Side-chain swaps in a nanobody against a bacterial DUF5678 protein

The target is a bacterial DUF5678 domain-containing protein, and the sequence used here may be just one domain of it.

Target: MEKVTHINDFIQSLPRIVQKKIWKVIDENGTVVQGVSATDNRKSTAQKYIDEKYPNRVLKLTFSHFGDLITIPR

Starting nanobody: QVQLVESGGGLVQVGGSLRLSCVVSGSTFSDAVVGWYRQAPGKRREMVADINSNGVTAYAGSVKGRFTISRDNAKKTSYLQMNNVKPEDTGVYYCRLLDEDDYWGQGTQVTVSS

The site is rich in basic residues. It runs from a loop carrying Asp40 and Arg42, along a helix presenting Lys43, Ser44, Thr45, Gln47, Lys48 and Asp51, through the Tyr54 to Leu59 loop, to Lys60 on a strand. Numbering is sequential along each chain and follows no antibody scheme. Every structure and binding outcome here comes from computation, and none from experiment.

In the starting model, the nanobody's CDR1 places Val33 against target Gln47. In CDR2, Asn52 meets target Asp51, Val56 lies along the target's Asn56 to Val58 stretch, and Asp50 and Ala58 also touch target Val58. Target Lys60 receives a salt bridge from Asp50, a hydrogen bond from framework Tyr37 and packing from Leu98 of CDR3, with the nanobody's like-charged Arg96 nearby. Further along CDR3, Asp99 and Glu100 hydrogen-bond to the start of the target helix.

1. The first variant combines N54P, V56Y and E100D, and it scores above the starting design. In CDR2, Pro54 rests against target Asp51, which the asparagine only grazes, while Tyr56 reaches target Pro55 and Asn56 and gives up valine's contacts with Arg57 and Val58. In CDR3, Glu100 mainly engages the backbone of target Lys43 and Ser44. The shorter Asp100 forms a salt bridge with target Arg42 and hydrogen-bonds to both backbone and side chain of Ser44. A carboxylate suits the start of a helix, where backbone amides are exposed, but no single swap can take the credit. All three are carried forward.

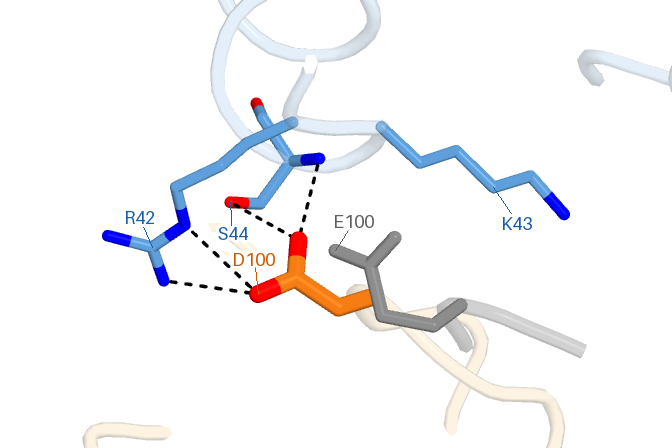
E100D beside target Arg42, Lys43 and Ser44, with the old side chain gray, the new one orange and target residues blue. Each close-up shows one of several predicted models, with close polar atoms joined by dashes; only those that persist from model to model count as bonds in the text.

2. Y56T scores below the best design so far and is dropped. Threonine hydrogen-bonds to the backbone of target Pro55 and contacts Asn56, Arg57 and Val58, much as valine does. Elsewhere, nanobody Asp31 loses a salt bridge to target Lys48, and Asp100 loses its packing against target Arg42. The new hydrogen bond apparently does not repay these losses and that of the ring against the proline.

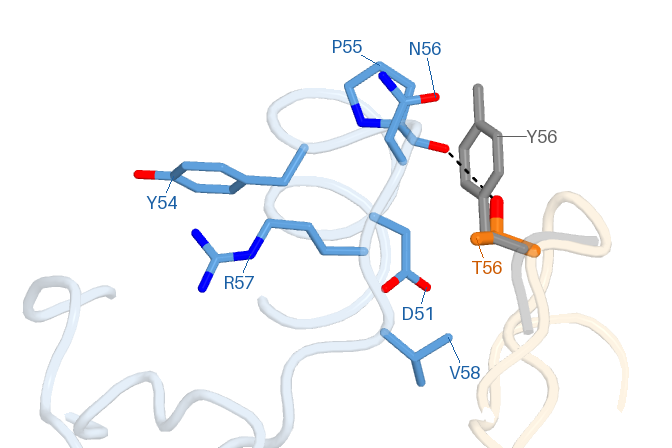
Y56T beside the target loop from Tyr54 to Val58.

3. Together, P54E, Y56F and D100Q are predicted to be severely damaging. The variant has no reliable placement on the target, so only the old contacts can guide us. Glu54 would bring a negative charge toward target Asp51, and neutral Gln100 could not keep the salt bridge to target Arg42. Phe56 loses only a hydroxyl, though its share is unknown.

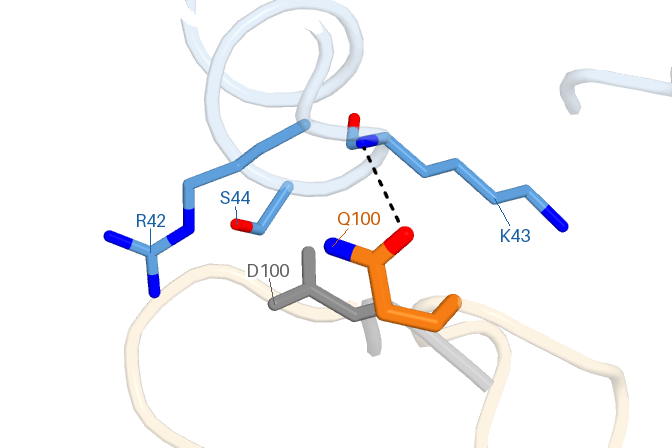
D100Q with target Arg42, Lys43 and Ser44.

4. With D31W, N52S and D100E, the variant scores far below the best design so far, and its binding mode is uncertain. Tryptophan removes the charge that pairs with target Lys48. Serine may be too short to replace Asn52, which fits against target Asp51 and Val58 and hydrogen-bonds to the Arg57 backbone. Glu100 is accommodated in the starting design, so it seems unlikely to be the whole explanation.

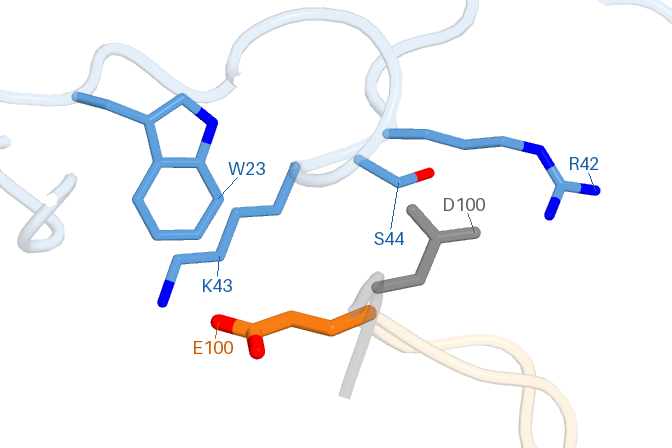
D100E near target Trp23, Arg42, Lys43 and Ser44.

5. The single swap D50R is predicted to be highly damaging. Nanobody Asp50 touches target Val58 and pairs with Lys60, whereas the arginine variant yields no trustworthy complex. The likely cause is that a longer, positive side chain takes away the lysine's counter-charge, in a spot that already holds the nanobody's Arg96.

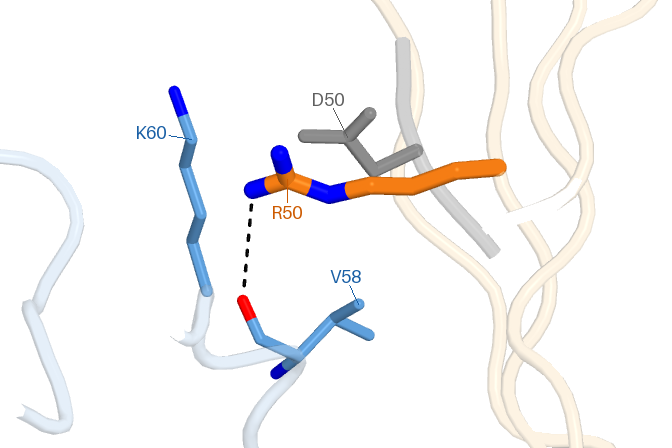
D50R next to target Val58 and Lys60.

6. Pairing N52R with R96G gives a variant that scores far below the best design so far. Glycine removes a positive charge near target Lys60, but it could also loosen CDR3. Arginine is probably too large for the niche that Asn52 occupies by target Asp51 and Val58. The new geometry is unresolved, and either swap could be responsible.

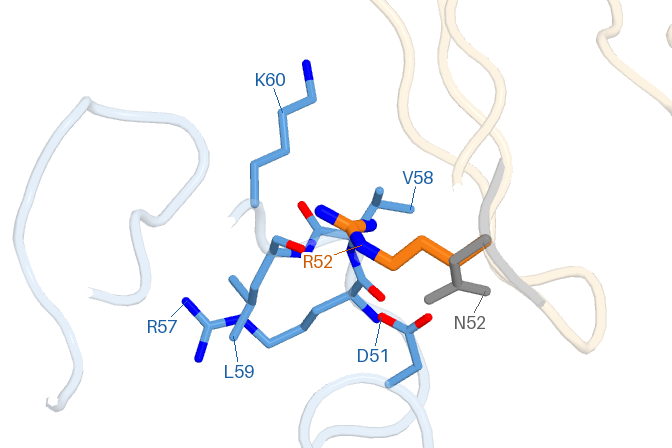
N52R laid onto the earlier design's pose, with target Asp51 and Arg57 to Lys60.

7. D100Y on its own is predicted to be strongly damaging, leaving no dependable model of the complex. Tyrosine cannot reproduce aspartate's salt bridge to target Arg42, and its ring is poorly shaped for the close hydrogen bonds to Ser44. Lost charge, added bulk or both may be at work.

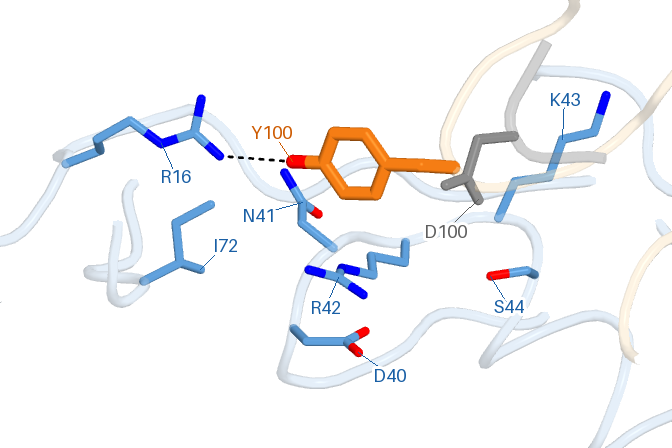
D100Y beside the target segment from Asp40 to Ser44.

8. D99Q is predicted to be tolerated, scoring about level with the best design so far, and is not kept. Both aspartate and glutamine merely brush target Lys43 and Ser44, so this CDR3 charge seems dispensable. The nanobody also loses the Asp31 bridge to target Lys48 and the Asp100 packing on target Arg42, which suggests that neither is essential.

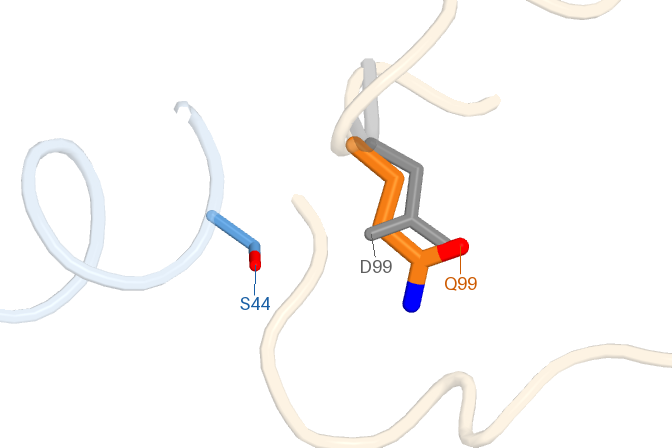
D99Q next to target Ser44.

9. The combination of P54N, Y56L and D100T scores far below the best design so far and cannot be positioned with confidence. Asn54 restores a residue that makes little contact with target Asp51, and Leu56 removes the aromatic face from target Pro55. Thr100 can hydrogen-bond but offers target Arg42 no charge. Given variant 7, that is a plausible culprit, although it is not isolated here.

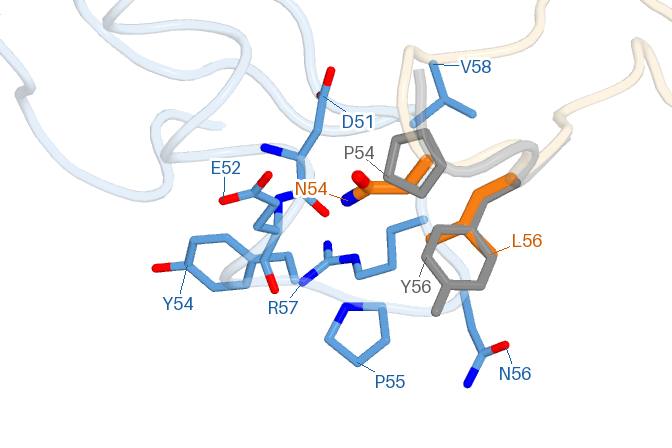
Y56L and P54N overlaid on the earlier design's pose, near target Asp51, Pro55 and Asn56.

10. V33T, P54Y and Y56F are jointly predicted to be very damaging. Threonine puts a hydroxyl where valine meets target Gln47, tyrosine replaces a compact proline against target Asp51, and phenylalanine trims the ring that lies on target Pro55 and Asn56. Crowding at nanobody position 54 is a reasonable guess, but there is no credible bound structure to check it against.

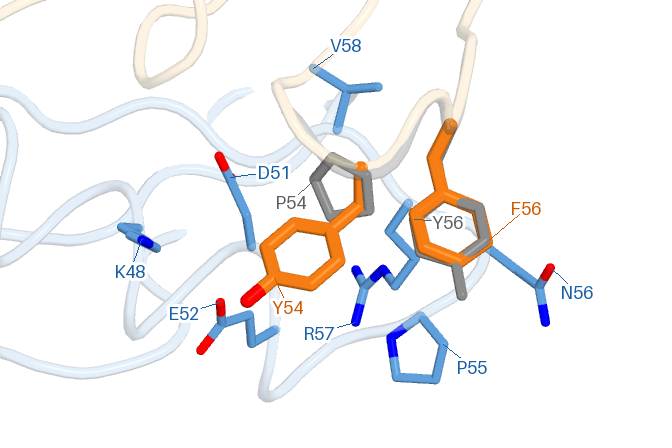
Y56F and P54Y placed on the earlier design's pose, near target Asp51, Pro55 and Asn56.

11. D31R scores above the best design so far and is carried forward. This CDR1 swap gives up the salt bridge to target Lys48, but the arginine lies against target Ser44 and Lys48 and hydrogen-bonds to Thr45. Charge alone would argue against it on so basic a surface. Presumably a long side chain that covers the helix and ends in a hydrogen bond is worth more than the ion pair, which already looks expendable in variant 8.

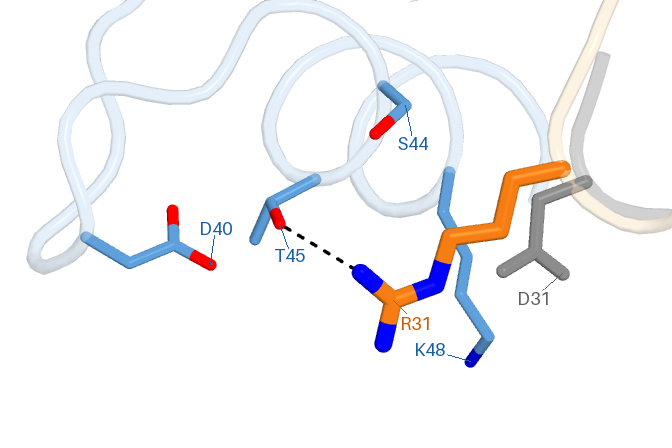
D31R among target Asp40, Ser44, Thr45 and Lys48.

12. D100A is predicted to be severely damaging, and no convincing complex emerges. In the best design so far, Asp100 pairs with target Arg42 and hydrogen-bonds to the Lys43 and Ser44 backbone and the Ser44 hydroxyl. A methyl group can do none of this. Since alanine adds no bulk, the result points to the carboxylate itself as what matters.

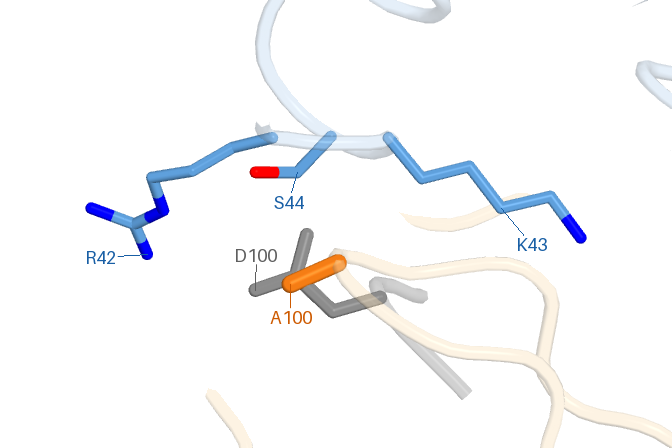
D100A facing target Arg42, Lys43 and Ser44.

13. The T57W variant scores below the best design so far, so Thr57 stays. Either side chain at this CDR2 position makes only glancing contact with target Val58, and the one gain elsewhere is packing between nanobody Asp50 and target Lys60. These contacts do not explain the decline.

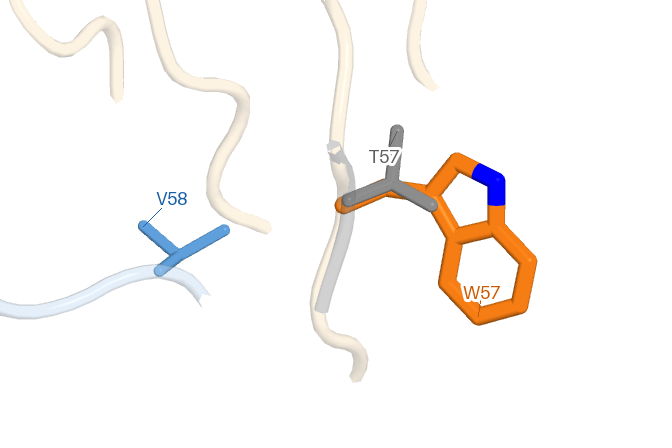
T57W beside target Val58.

14. Made together, R96G and L98V score far below the best design so far, with no well-defined docking. Both CDR3 residues sit by target Lys60. Any relief from removing the arginine's like charge seems outweighed, perhaps because valine cannot reach the lysine as leucine does, or because glycine leaves the loop too flexible. Their effects cannot be separated.

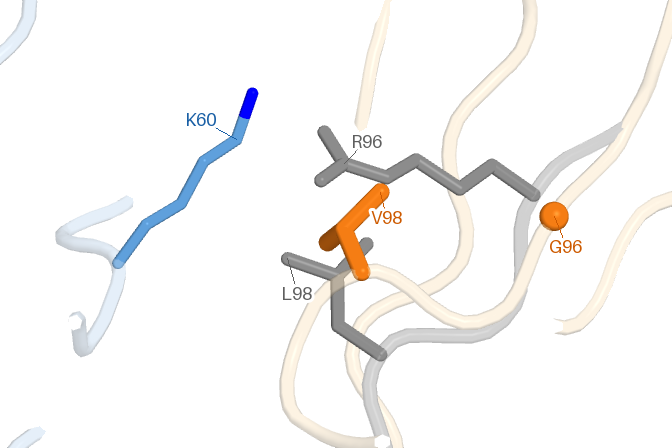
L98V and R96G laid onto the earlier design's pose, with target Lys60.

15. A variant carrying R31D, Y56I and D99E is predicted to be highly damaging, and its contacts cannot be assigned. Asp31 undoes the gain of variant 11. Ile56 trades the ring on target Pro55 for a beta-branched side chain, as threonine does in variant 2. Glu99 is a mild change at a marginal contact, so the other two swaps seem likelier causes.

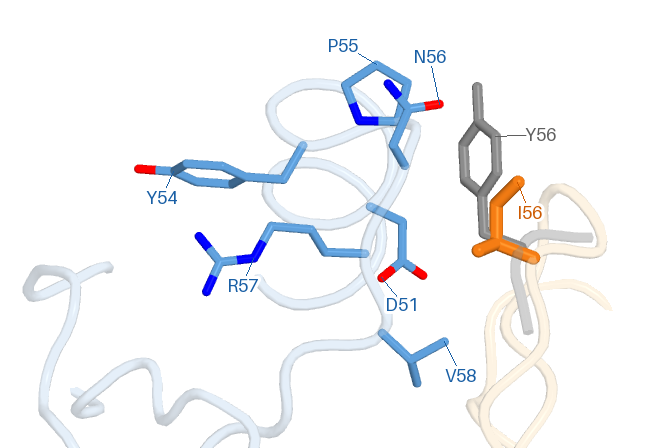
Y56I with target Asp51 and the Tyr54 to Val58 loop.

16. N52L, Y56S and L98A together score far below the best design so far. No clear binding mode remains, and each swap plausibly removes something. Leu52 has no amide for the target Arg57 backbone, Ser56 offers little surface to target Pro55 and Asn56, and Ala98 probably falls short of target Lys60.

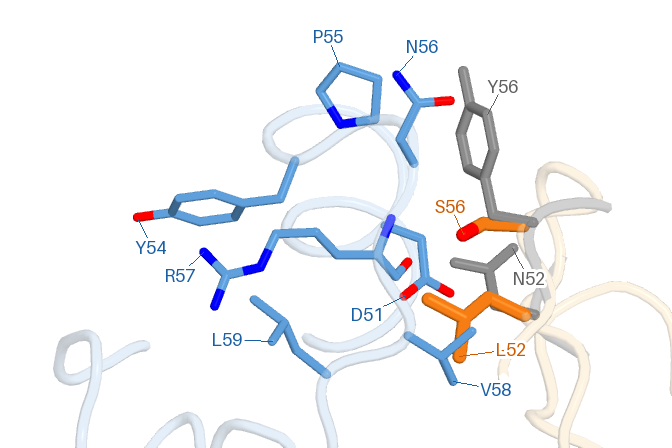
Y56S and N52L overlaid on the earlier design's pose, with target Asp51 and Tyr54 to Leu59.

17. By itself, N52V is predicted to be strongly damaging, leaving the nanobody's position in doubt. Asparagine both nestles against target Asp51 and Val58 and hydrogen-bonds to the Arg57 backbone. Valine has no polar group and branches close to the main chain, so it probably misses on both chemistry and shape. That fits the serine, arginine and leucine variants, though those carry other swaps.

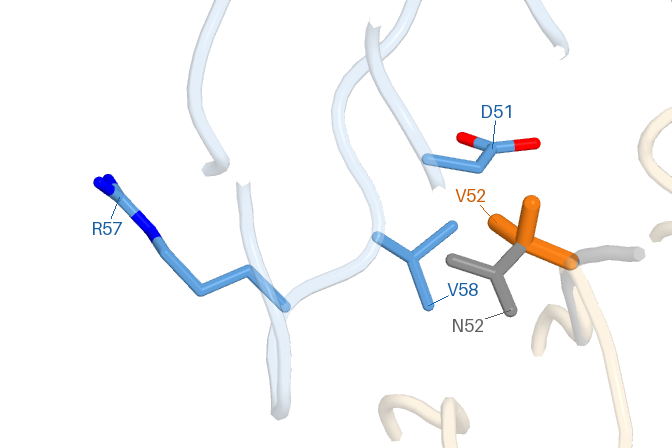
N52V placed on the earlier design's pose, beside target Asp51, Arg57 and Val58.

18. V33I with P54A is predicted to be advantageous, and both swaps are kept. Ile33 retains the contact with target Gln47 and, being one carbon larger, also reaches Val58. Ala54 rests on target Asp51 as proline does, while neighbouring nanobody Ser53 gains backbone and side-chain hydrogen bonds to that aspartate. Releasing proline's constraint may let CDR2 adjust, but the benefit could come from either swap.

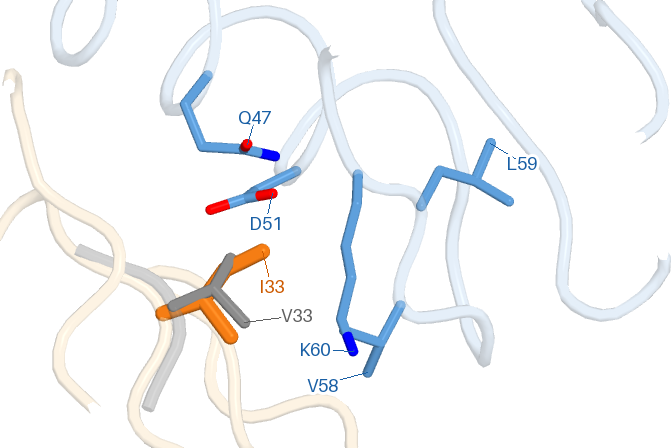
V33I near target Gln47, Asp51 and Val58.

19. With R31D, Y56R and A58Y, the nanobody scores far below the best design so far and has no reliable bound orientation. Asp31 would forfeit arginine's contacts with target Ser44 and Thr45. Arg56 replaces the ring on target Pro55 with a flexible cation, and Tyr58 may be too large where alanine meets target Val58. None of the three is retained.

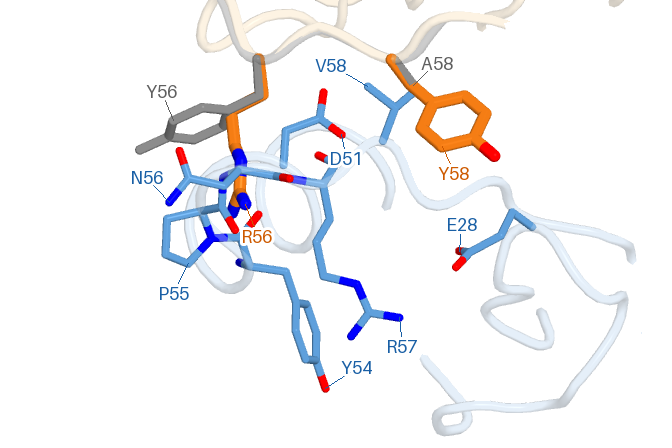
Y56R and A58Y laid onto the earlier design's pose, along target Tyr54 to Val58.

The best design overall is variant 18, which differs from the start by D31R, V33I, N54A, V56Y and E100D. It scores far above the starting nanobody, and its interface is predicted with confidence.

Final nanobody: QVQLVESGGGLVQVGGSLRLSCVVSGSTFSRAIVGWYRQAPGKRREMVADINSAGYTAYAGSVKGRFTISRDNAKKTSYLQMNNVKPEDTGVYYCRLLDDDDYWGQGTQVTVSS

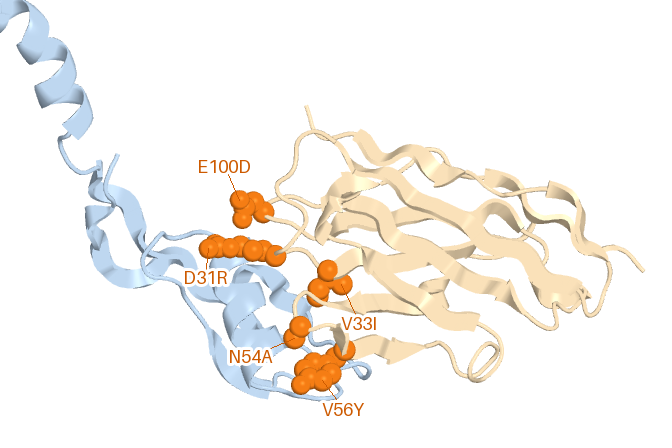
The final complex, with the target pale blue, the nanobody pale orange and side chains that differ from the start as orange spheres.

The predictions favor a binder built on three short polar side chains, each very costly to replace in a single swap. Asp100 engages target Arg42 and the start of the helix, Asp50 pairs with target Lys60, and Asn52 holds the target's Arg57 backbone. Nanobody Tyr37 and Leu98 complete the setting of that lysine, although neither is tested alone.

Around these anchors, the models prefer arginine at nanobody position 31, lying along the target helix, and tyrosine at 56, against target Pro55 and Asn56. Isoleucine at 33 and alanine at 54 are favored as a pair, with Ser53 bonding to target Asp51. Nanobody position 99 hardly touches the target and accepts glutamine.

The predictions argue against removing the nanobody's acids at 50 and 100, making 52 hydrophobic, or putting tryptophan at 57. Large residues at 54 or 58 and glycine at 96 also fare badly, though only tested in combinations. Overall charge is a poor guide on this basic site: the models favor acids at positions 50 and 100, where they meet specific partners, and close packing with well-placed hydrogen bonds elsewhere.